Client: The target is the DUF91 domain-containing protein from Cylindrospermopsis.

Target sequence: MLFDYLLLSGCLLPNRYSYSENGVKIELQRQSGELILLFHIDDQSNRDCKFRRVLELDNQGMKMCDLIVFYAKDSTRNICFIELKGRDIETAIQQINNTYKYFHAKLNQSNACNLVPEVNTKACIVSRACVPIKPLDSYTSYKELKYNFGKENISISKSSSLDRFLRGLNYEPKGKKNRK

Starting antibody Fv: VH: DVQLQESGPSLVKPSQTLSLTCSVTGDPITNDFWSWIRKFPGNRLEYMGYVFSAGGAVYNPSLKSRISITRDTSKNQYYLDLNSVTTEDTATYYCANYSGDYWGQGTLVTVSA VL: DIVLTQSPATLSVTPGNSVSLSCRASQSVRLGVHWYQQKSHESPRLLIKYADFLHSGIPSRFSGSGSGTDFTLSINSVETEDFGMYFCQQIDRTPRTFGGGTKLEIK

The two are predicted to dock like this:
Amino acid sequence: MLFDYLLLSGCLLPNRYSYSENGVKIELQRQSGELILLFHIDDQSNRDCKFRRVLELDNQGMKMCDLIVFYAKDSTRNICFIELKGRDIETAIQQINNTYKYFHAKLNQSNACNLVPEVNTKACIVSRACVPIKPLDSYTSYKELKYNFGKENISISKSSSLDRFLRGLNYEPKGKKNRK
Amino acid sequence: DVQLQESGPSLVKPSQTLSLTCSVTGDPITNDFWSWIRKFPGNRLEYMGYVFSAGGAVYNPSLKSRISITRDTSKNQYYLDLNSVTTEDTATYYCANYSGDYWGQGTLVTVSA
Amino acid sequence: DIVLTQSPATLSVTPGNSVSLSCRASQSVRLGVHWYQQKSHESPRLLIKYADFLHSGIPSRFSGSGSGTDFTLSINSVETEDFGMYFCQQIDRTPRTFGGGTKLEIK
């Protein structure tokens, strides 16, 4: 099973609910009944982390996102691919897309795809800076991200909203909005 | 500019193994996933599978007992082996990248006694 | 396997007119469909990715729409170079599958 490989890969940060990179920080506060597992999957300083090898990302310089977070509470199961970026959103999108592409291929090879429908797959880019980037819809990579994850399973925001996104609470379908 | 070219025999006898090569130029094959697709007489397309790593491939379940897709990064080539062919395997075989942006010209393989 | 049913099987059109080609999936495909054109003696050519994303280099007279199980390729003002076969493909589930195709021919 691919999730078994993630657990055994040596990339788990035990009892860790915070992470910083590139001037960007996430900090999660676990609530009662929650399981939160934080994996630093592209940690060059951690020689025990073998998840790059598990995904068979053998080529040096291949793009990979920073983190995977597994969230569980009651019947909810979320796996979130996370990149922490200062400013370059398009590169962050490409890193997530590439990590997901290999992850998805490995799942299909292992015949674990029957289990994937029971786990919600999410993507998150945590950015230090707000915006002023080209409209995201002009990026081919963003269109790909939307198709890989679904628009409702993508967050590009500051770290303060990550907790709600992992819990599935960030999506608030208010009453019908007036849109033209 | 990425280009793909199929090569291999145009005629294979029943029960033999069909072996094809796709030569890729313009990009290292380690930068993408690489597919085999075939088109039967009557315009039916079938996705056969793709290779994504040195030992990793994903196959159409209908072919899984007979198919192998492999790659050689030093030659920048990838391969199709289809075992125990029958006349029903007569088709035009294409190599293509994973997203379908680039296709080879296709090669007709006839399985006949 | 997800079965893609394309209709009509053959569509005759006078150049300059507009057409719509249908692709229906046997179950919902969240990633949408890709659309390909294949002319005689040529390889498939990618037109539309993910139901509605026009591929680089494809004329703007081509467009795609739809979600769930129902997808449409539209060609505004058909040109003589547009005649040939059109296939939809789903990439949502393994194995990836293609529709049976629609032949676009001159009336």
């Amino acid at each position: 099973m691919l999730f078994d490989y993630l657990l055994l890969s040596g990339c788990l940060l035990p009892n860790r609910y915070s992470y910083s990179e590139n001037g960007v920080k996430i900090e999660l506060q676990r609530q009662s009944g929650e399981l939160i597992l934080l994996f630093h999957i592209d940690d060059q300083s951690n020689r025990d982390c073998k998840f790059r090898r598990v995904l068979e990302l053998d080529n040096q310089g291949m793009k990979m996102c920073d983190l995977i977070v597994f969230y569980a509470k009651d019947s909810t199961r979320n796996i979130c691919f996370i990149e922490l970026k200062g400013r370059d959103i398009e590169t962050a999108i490409q890193q997530i897309n590439n990590t997901y592409k290999y992850f998805h291929a490995k799942l299909n090879q292992s015949n674990a795809c029957n289990l994937v429908p029971e786990v919600n797959t999410k993507a998150c880019i945590v950015s230090r800076a707000c915006v002023p980037i080209k409209p995201l819809d002009s990026y081919t990579s963003y269109k790909e991200l939307k198709y890989n994850f679904g628009k409702e399973n993508i967050s590009i925001s500051k770290s303060s909203s990550l907790d709600r996104f992992l819990r599935g609470l960030n999506y608030e379908p208010k009453g019908k909005k007036n849109r033209k | 500019d990425v280009q793909l070219q199929e090569s291999g025999p145009s005629l294979v006898k029943p029960s033999q193994t069909l072996s094809l090569t796709c030569s890729v130029t313009g990009d290292p094959i380690t930068n993408d996933f690489w597919s085999w697709i075939r088109k039967f007489p009557g315009n039916r397309l079938e996705y056969m599978g793709y290779v994504f790593s040195a030992g990793g491939a994903v196959y159409n379940p209908s072919l899984k007992s007979r198919i192998s897709i492999t790659r050689d990064t030093s030659k920048n080539q990838y391969y199709l082996d289809l075992n125990s062919v029958t006349t029903e395997d007569t088709a035009t075989y294409y190599c293509a990248n994973y997203s379908g942006d680039y296709w080879g010209q296709g090669t007709l393989v006839t399985v006949s006694a | 396997d997800i079965v893609l049913t394309q209709s009509p099987a053959t569509l005759s059109v006078t150049p300059g007119n507009s057409v719509s080609l249908s692709c229906r999936a046997s179950q919902s495909v969240r990633l949408g469909v890709h659309w390909y054109q294949q002319k005689s003696h040529e390889s498939p050519r990618l037109l539309i990715k993910y139901a509605d994303f026009l591929h680089s280099g494809i004329p703007s007279r081509f467009s795609g729409s739809g979600s769930g199980t129902d997808f449409t390729l539209s060609i505004n003002s058909v040109e003589t170079e547009d005649f040939g076969m059109y296939f939809c493909q789903q990439i949502d589930r393994t194995p990836r599958t293609f529709g049976g195709g629609t032949k676009l021919e001159i009336k």

All structures and binding effects here are computed predictions, not measurements.

Numbering each chain sequentially, what does heavy-chain N31R/F33M/A54E do?

Consultant: Computed binding goes up, and the changes carry forward. M33 rests against target K101, Y102 and A105, as the phenylalanine does. R31 grazes target M62 and Y102, while E54 gains a backbone hydrogen bond to target E56 despite their like charges. No single change can take the credit.

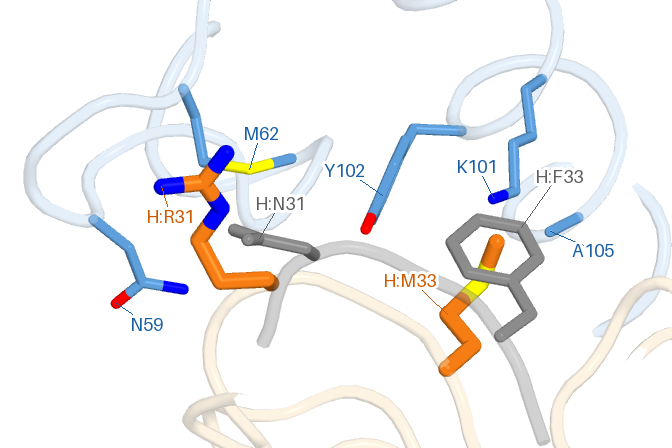
Heavy-chain F33M/N31R, old side chains gray and new ones orange, with target M62, K101, Y102 and A105 in blue. Here and below, any dashes link polar atoms that lie close in one sampled model; the description keeps to bonds found in a majority of the models.

Client: What about heavy-chain D32W/S53N with light-chain F53V?

Consultant: This variant is predicted to bind far worse. It has no reliable bound structure, so any explanation is inference. Heavy-chain D32 forms a salt bridge with target K101, and a bulky tryptophan may not fit there.

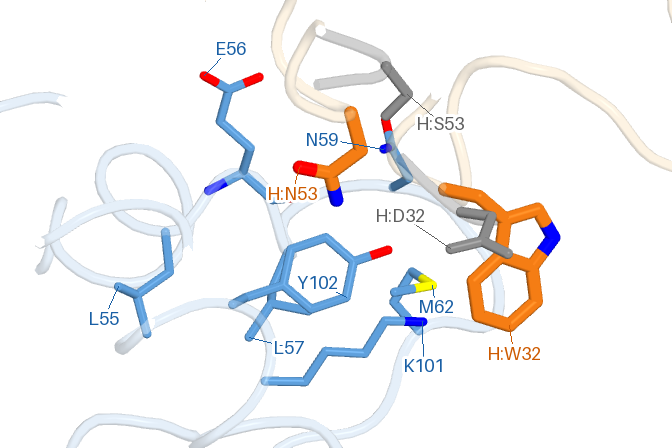
Heavy-chain D32W/S53N overlaid on the earlier pose, near target E56, N59 and K101.

Client: And heavy-chain S53T with light-chain L31E?

Consultant: It is predicted to bind better, so both stay. Heavy-chain position 53 trades a hydrogen bond to target N59 for a backbone one to E56. Light-chain position 31 remains peripheral, but its neighbour R30 gains packing and a hydrogen bond with target Y147. Either region could be responsible.

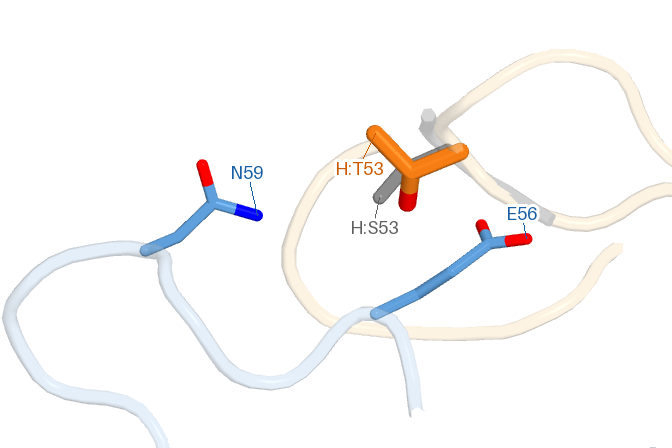
Heavy-chain S53T beside target E56 and N59.

Client: How does heavy-chain S99N with light-chain F53D fare?

Consultant: Computed binding goes up, making this the best design so far. Heavy-chain position 99 still only brushes target K101. Light-chain D53 loses target T140 but keeps K143, with which light-chain D52 gains packing and a backbone hydrogen bond. An acidic patch plausibly suits that lysine.

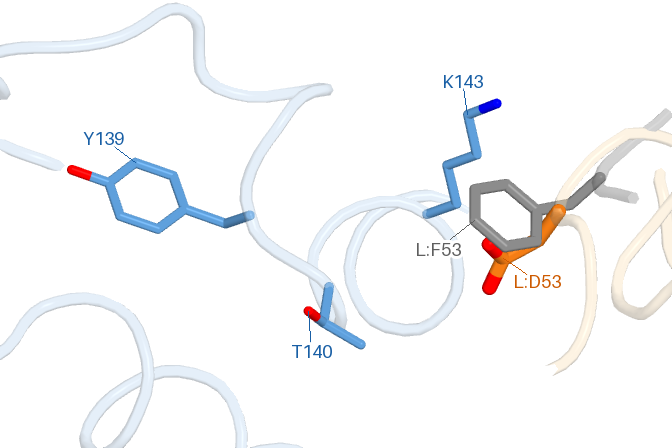
Light-chain F53D with target Y139, T140 and K143.

Client: What happens with heavy-chain T30S/Y98R and light-chain D52H?

Consultant: Computed binding goes down sharply, and no dependable pose emerges. Light-chain D52H removes the acid paired with target K143, while heavy-chain Y98R puts a positive charge where a ring lies against target K101. Either could hurt, and heavy-chain T30S, beside target N59, cannot be judged separately.

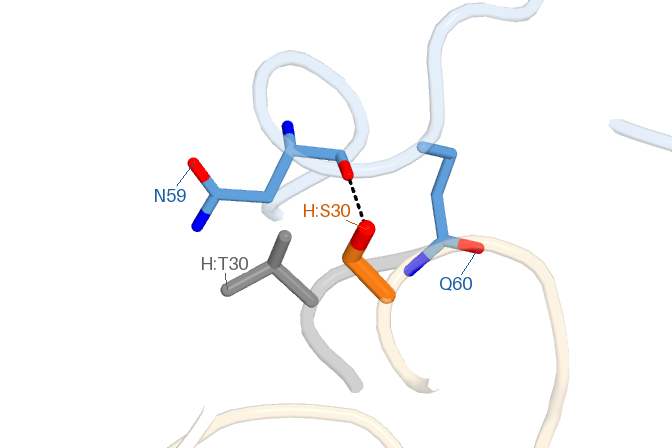
Heavy-chain T30S near target N59 and Q60.

Client: And light-chain V29L alone?

Consultant: It is predicted to bind far worse. V29 hardly reaches target Y147, and L29 makes no lasting contact. However, the binder shifts, and light-chain R30 loses its hydrogen bonds and packing with that tyrosine. Valine probably supports the loop shape that positions R30.

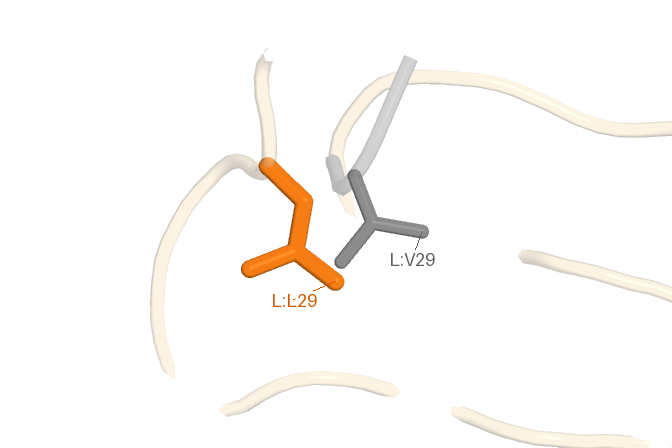
Light-chain V29L, with no target residue near enough to draw.

Client: What does heavy-chain F52L do?

Consultant: Computed binding is about unchanged, and F52 stays. Leucine keeps target E56, A105 and K106 but loses Q109. Nearby heavy-chain residues gain hydrogen bonds to target E56 and Y102, perhaps offsetting the reduced packing.

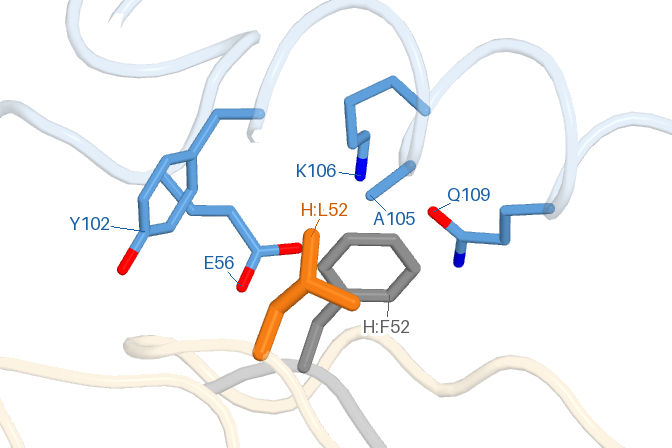
Heavy-chain F52L among target E56, A105, K106 and Q109.

Client: How about heavy-chain R31V with light-chain D53E?

Consultant: The pair is predicted to bind worse. Heavy-chain position 31 still meets target M62, and light-chain position 53 still meets target K143, so the contacts do not explain the drop.

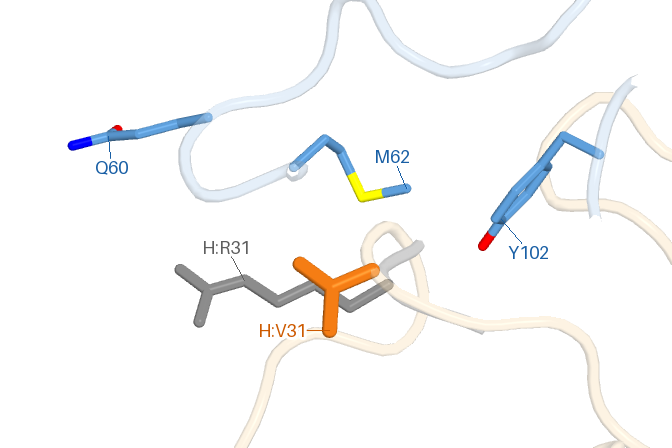
Heavy-chain R31V with target Q60, M62 and Y102.

Client: And heavy-chain D32N/F52L/E54Y?

Consultant: Predicted binding holds about level, so the variant is not kept. N32 gives up the salt bridge to target K101, and L52 again loses target Q109. Y54 keeps target E56, adds packing against R53 and D58, and hydrogen-bonds to D58 and N59. Gains and losses may cancel.

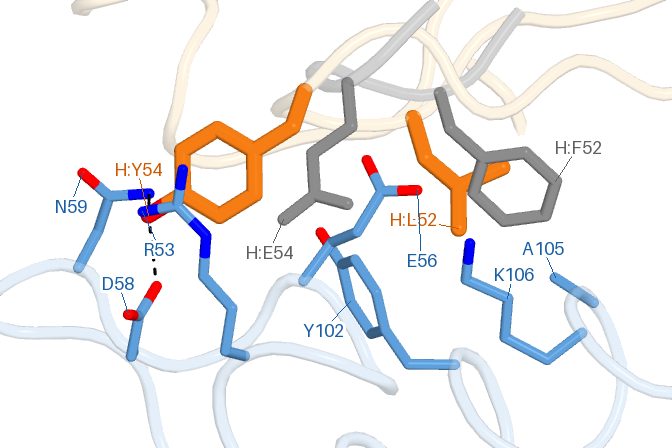
Heavy-chain F52L/E54Y near target R53, E56, D58 and K106.

Client: What comes of heavy-chain Y50H with light-chain G32S?

Consultant: Computed binding goes down a long way. The original residues make only glancing contacts, heavy-chain Y50 with target A105 and N108, and light-chain G32 with target Y147. Yet the pose moves, and the heavy chain loses packing against target M62 and Q109. One or both positions may help seat the antibody.

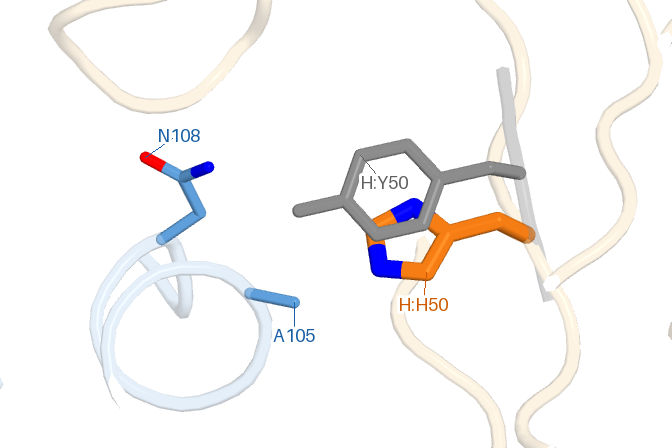
Heavy-chain Y50H beside target A105 and N108.

Client: And heavy-chain T53K?

Consultant: It is predicted to bind better and becomes the best design so far. Lysine keeps the backbone hydrogen bond to target E56, then adds a salt bridge to D58, a hydrogen bond to N59 and packing against E56 and N59. Its reach and positive charge appear to suit this acidic loop. Heavy-chain Y50 also regains a hydrogen bond to the backbone of target A105.

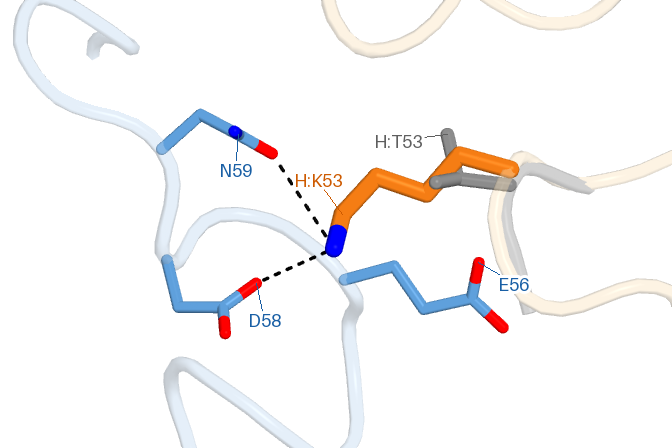
Heavy-chain T53K with target E56, D58 and N59.

Client: What about heavy-chain T30N/K53S with light-chain H55E?

Consultant: Computed binding goes down. Heavy-chain N30 gains hydrogen bonds to target N59, but heavy-chain S53 loses the salt bridge to target D58 and the lysine's packing, which likely matter more. Light-chain position 55 has no stable target contact either way.

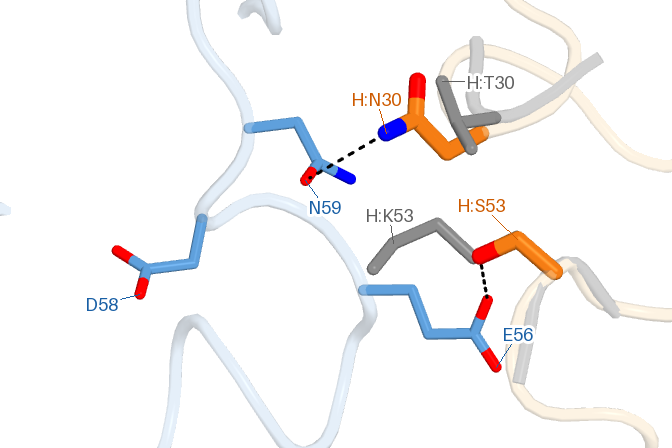
Heavy-chain K53S/T30N near target E56, D58 and N59.

Client: How does heavy-chain N31, F33 and S53 restored, that is R31N/M33F/K53S, compare?

Consultant: This variant is predicted to bind worse. N31 loses the arginine's contacts with target Q60 and M62, and S53 again lacks the bridge to target D58. F33 covers the same residues as methionine, so the contacts point toward the other two changes.

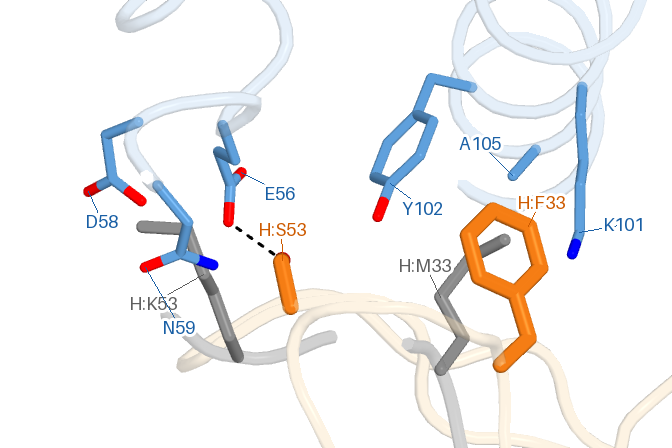
Heavy-chain M33F/K53S with target E56, D58, K101 and Y102.

Client: And heavy-chain G56K with light-chain Y50Q?

Consultant: Here computed binding goes down. Heavy-chain K56 settles against target Q109, while heavy-chain F52 loses that contact. Light-chain Q50 keeps target Y147 but loses E144, suggesting that the broad ring covers this helix better.

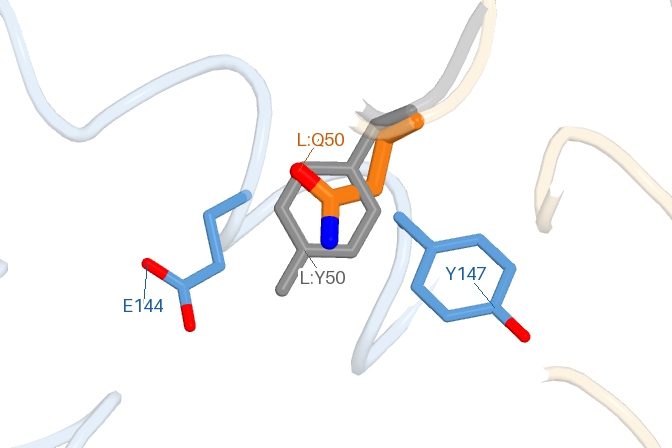
Light-chain Y50Q beside target E144 and Y147.

Client: What does heavy-chain Y50H/F52V/Y98R do?

Consultant: It is predicted to bind much worse, with no trustworthy pose. The changes replace three large aromatic side chains lining the target helix from K101 to Q109, probably weakening the packing. Y50H and Y98R each appear in another sharp drop, but neither is isolated.

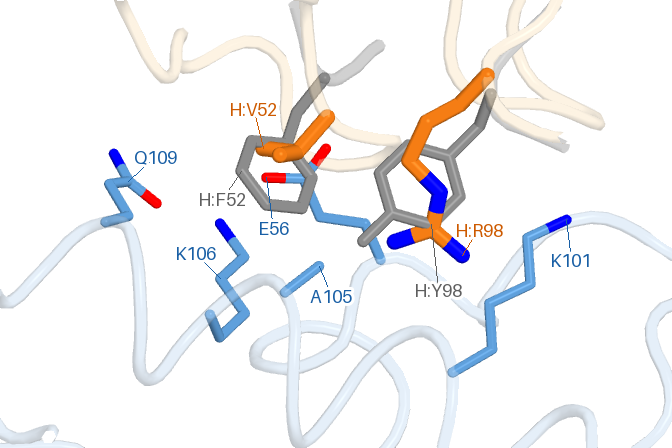
Heavy-chain F52V/Y98R overlaid on the earlier pose, with target K101, A105, K106 and Q109.

Client: And heavy-chain T30V with light-chain Y50K?

Consultant: Computed binding goes down steeply, and the binder's placement is uncertain. Heavy-chain T30 only skims target N59, whereas light-chain Y50 lies against target E144 and Y147. Losing that ring seems the likelier cause, even though lysine could complement the glutamate.

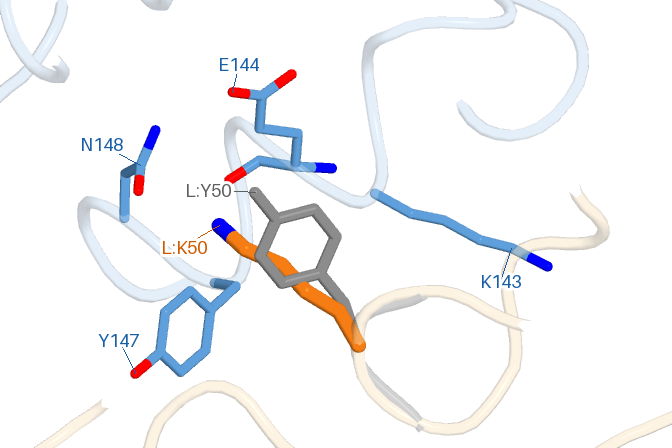
Light-chain Y50K overlaid on the earlier pose, near target K143, E144 and Y147.

Client: Which design is best overall?

Consultant: The one carrying heavy-chain N31R/F33M/S53K/A54E/S99N and light-chain L31E/F53D. It is predicted to bind far better than the start, with a confidently modelled interface.

Final sequence: VH: DVQLQESGPSLVKPSQTLSLTCSVTGDPITRDMWSWIRKFPGNRLEYMGYVFKEGGAVYNPSLKSRISITRDTSKNQYYLDLNSVTTEDTATYYCANYNGDYWGQGTLVTVSA VL: DIVLTQSPATLSVTPGNSVSLSCRASQSVREGVHWYQQKSHESPRLLIKYADDLHSGIPSRFSGSGSGTDFTLSINSVETEDFGMYFCQQIDRTPRTFGGGTKLEIK

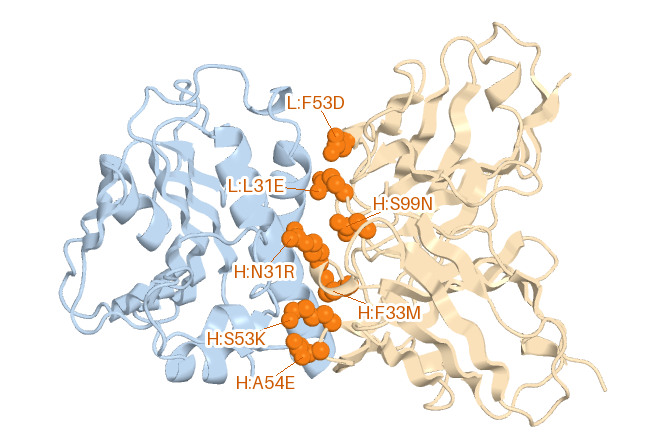
The final complex, target pale blue and binder pale orange, with side chains that differ from the start as orange spheres.

Client: What does this target want from a binder?

Consultant: The predictions favor matching three patches. At the target's acidic E56 to N59 loop, they favor a long, positive side chain at heavy-chain 53, the only gain traced to a single change. Nearby, heavy-chain R31 reaches target Q60 and M62.

Along the target's K101 to Q109 helix, they favor hydrophobic and aromatic packing from heavy-chain M33, Y50, F52 and Y98, with leucine tolerated at 52. Heavy-chain D32 pairs with target K101, though one variant holds level without it.

Around target K143 and Y147, they favor acids at light-chain 52 and 53, tyrosine at light-chain 50, and hydrogen bonds from light-chain R30.

The predictions argue against light-chain V29L, which shows that a residue with little direct contact can still matter. Less certainly, because the changes come in groups, they disfavor a bulky heavy-chain 32, a return to serine at heavy-chain 53, and replacing the interface tyrosines.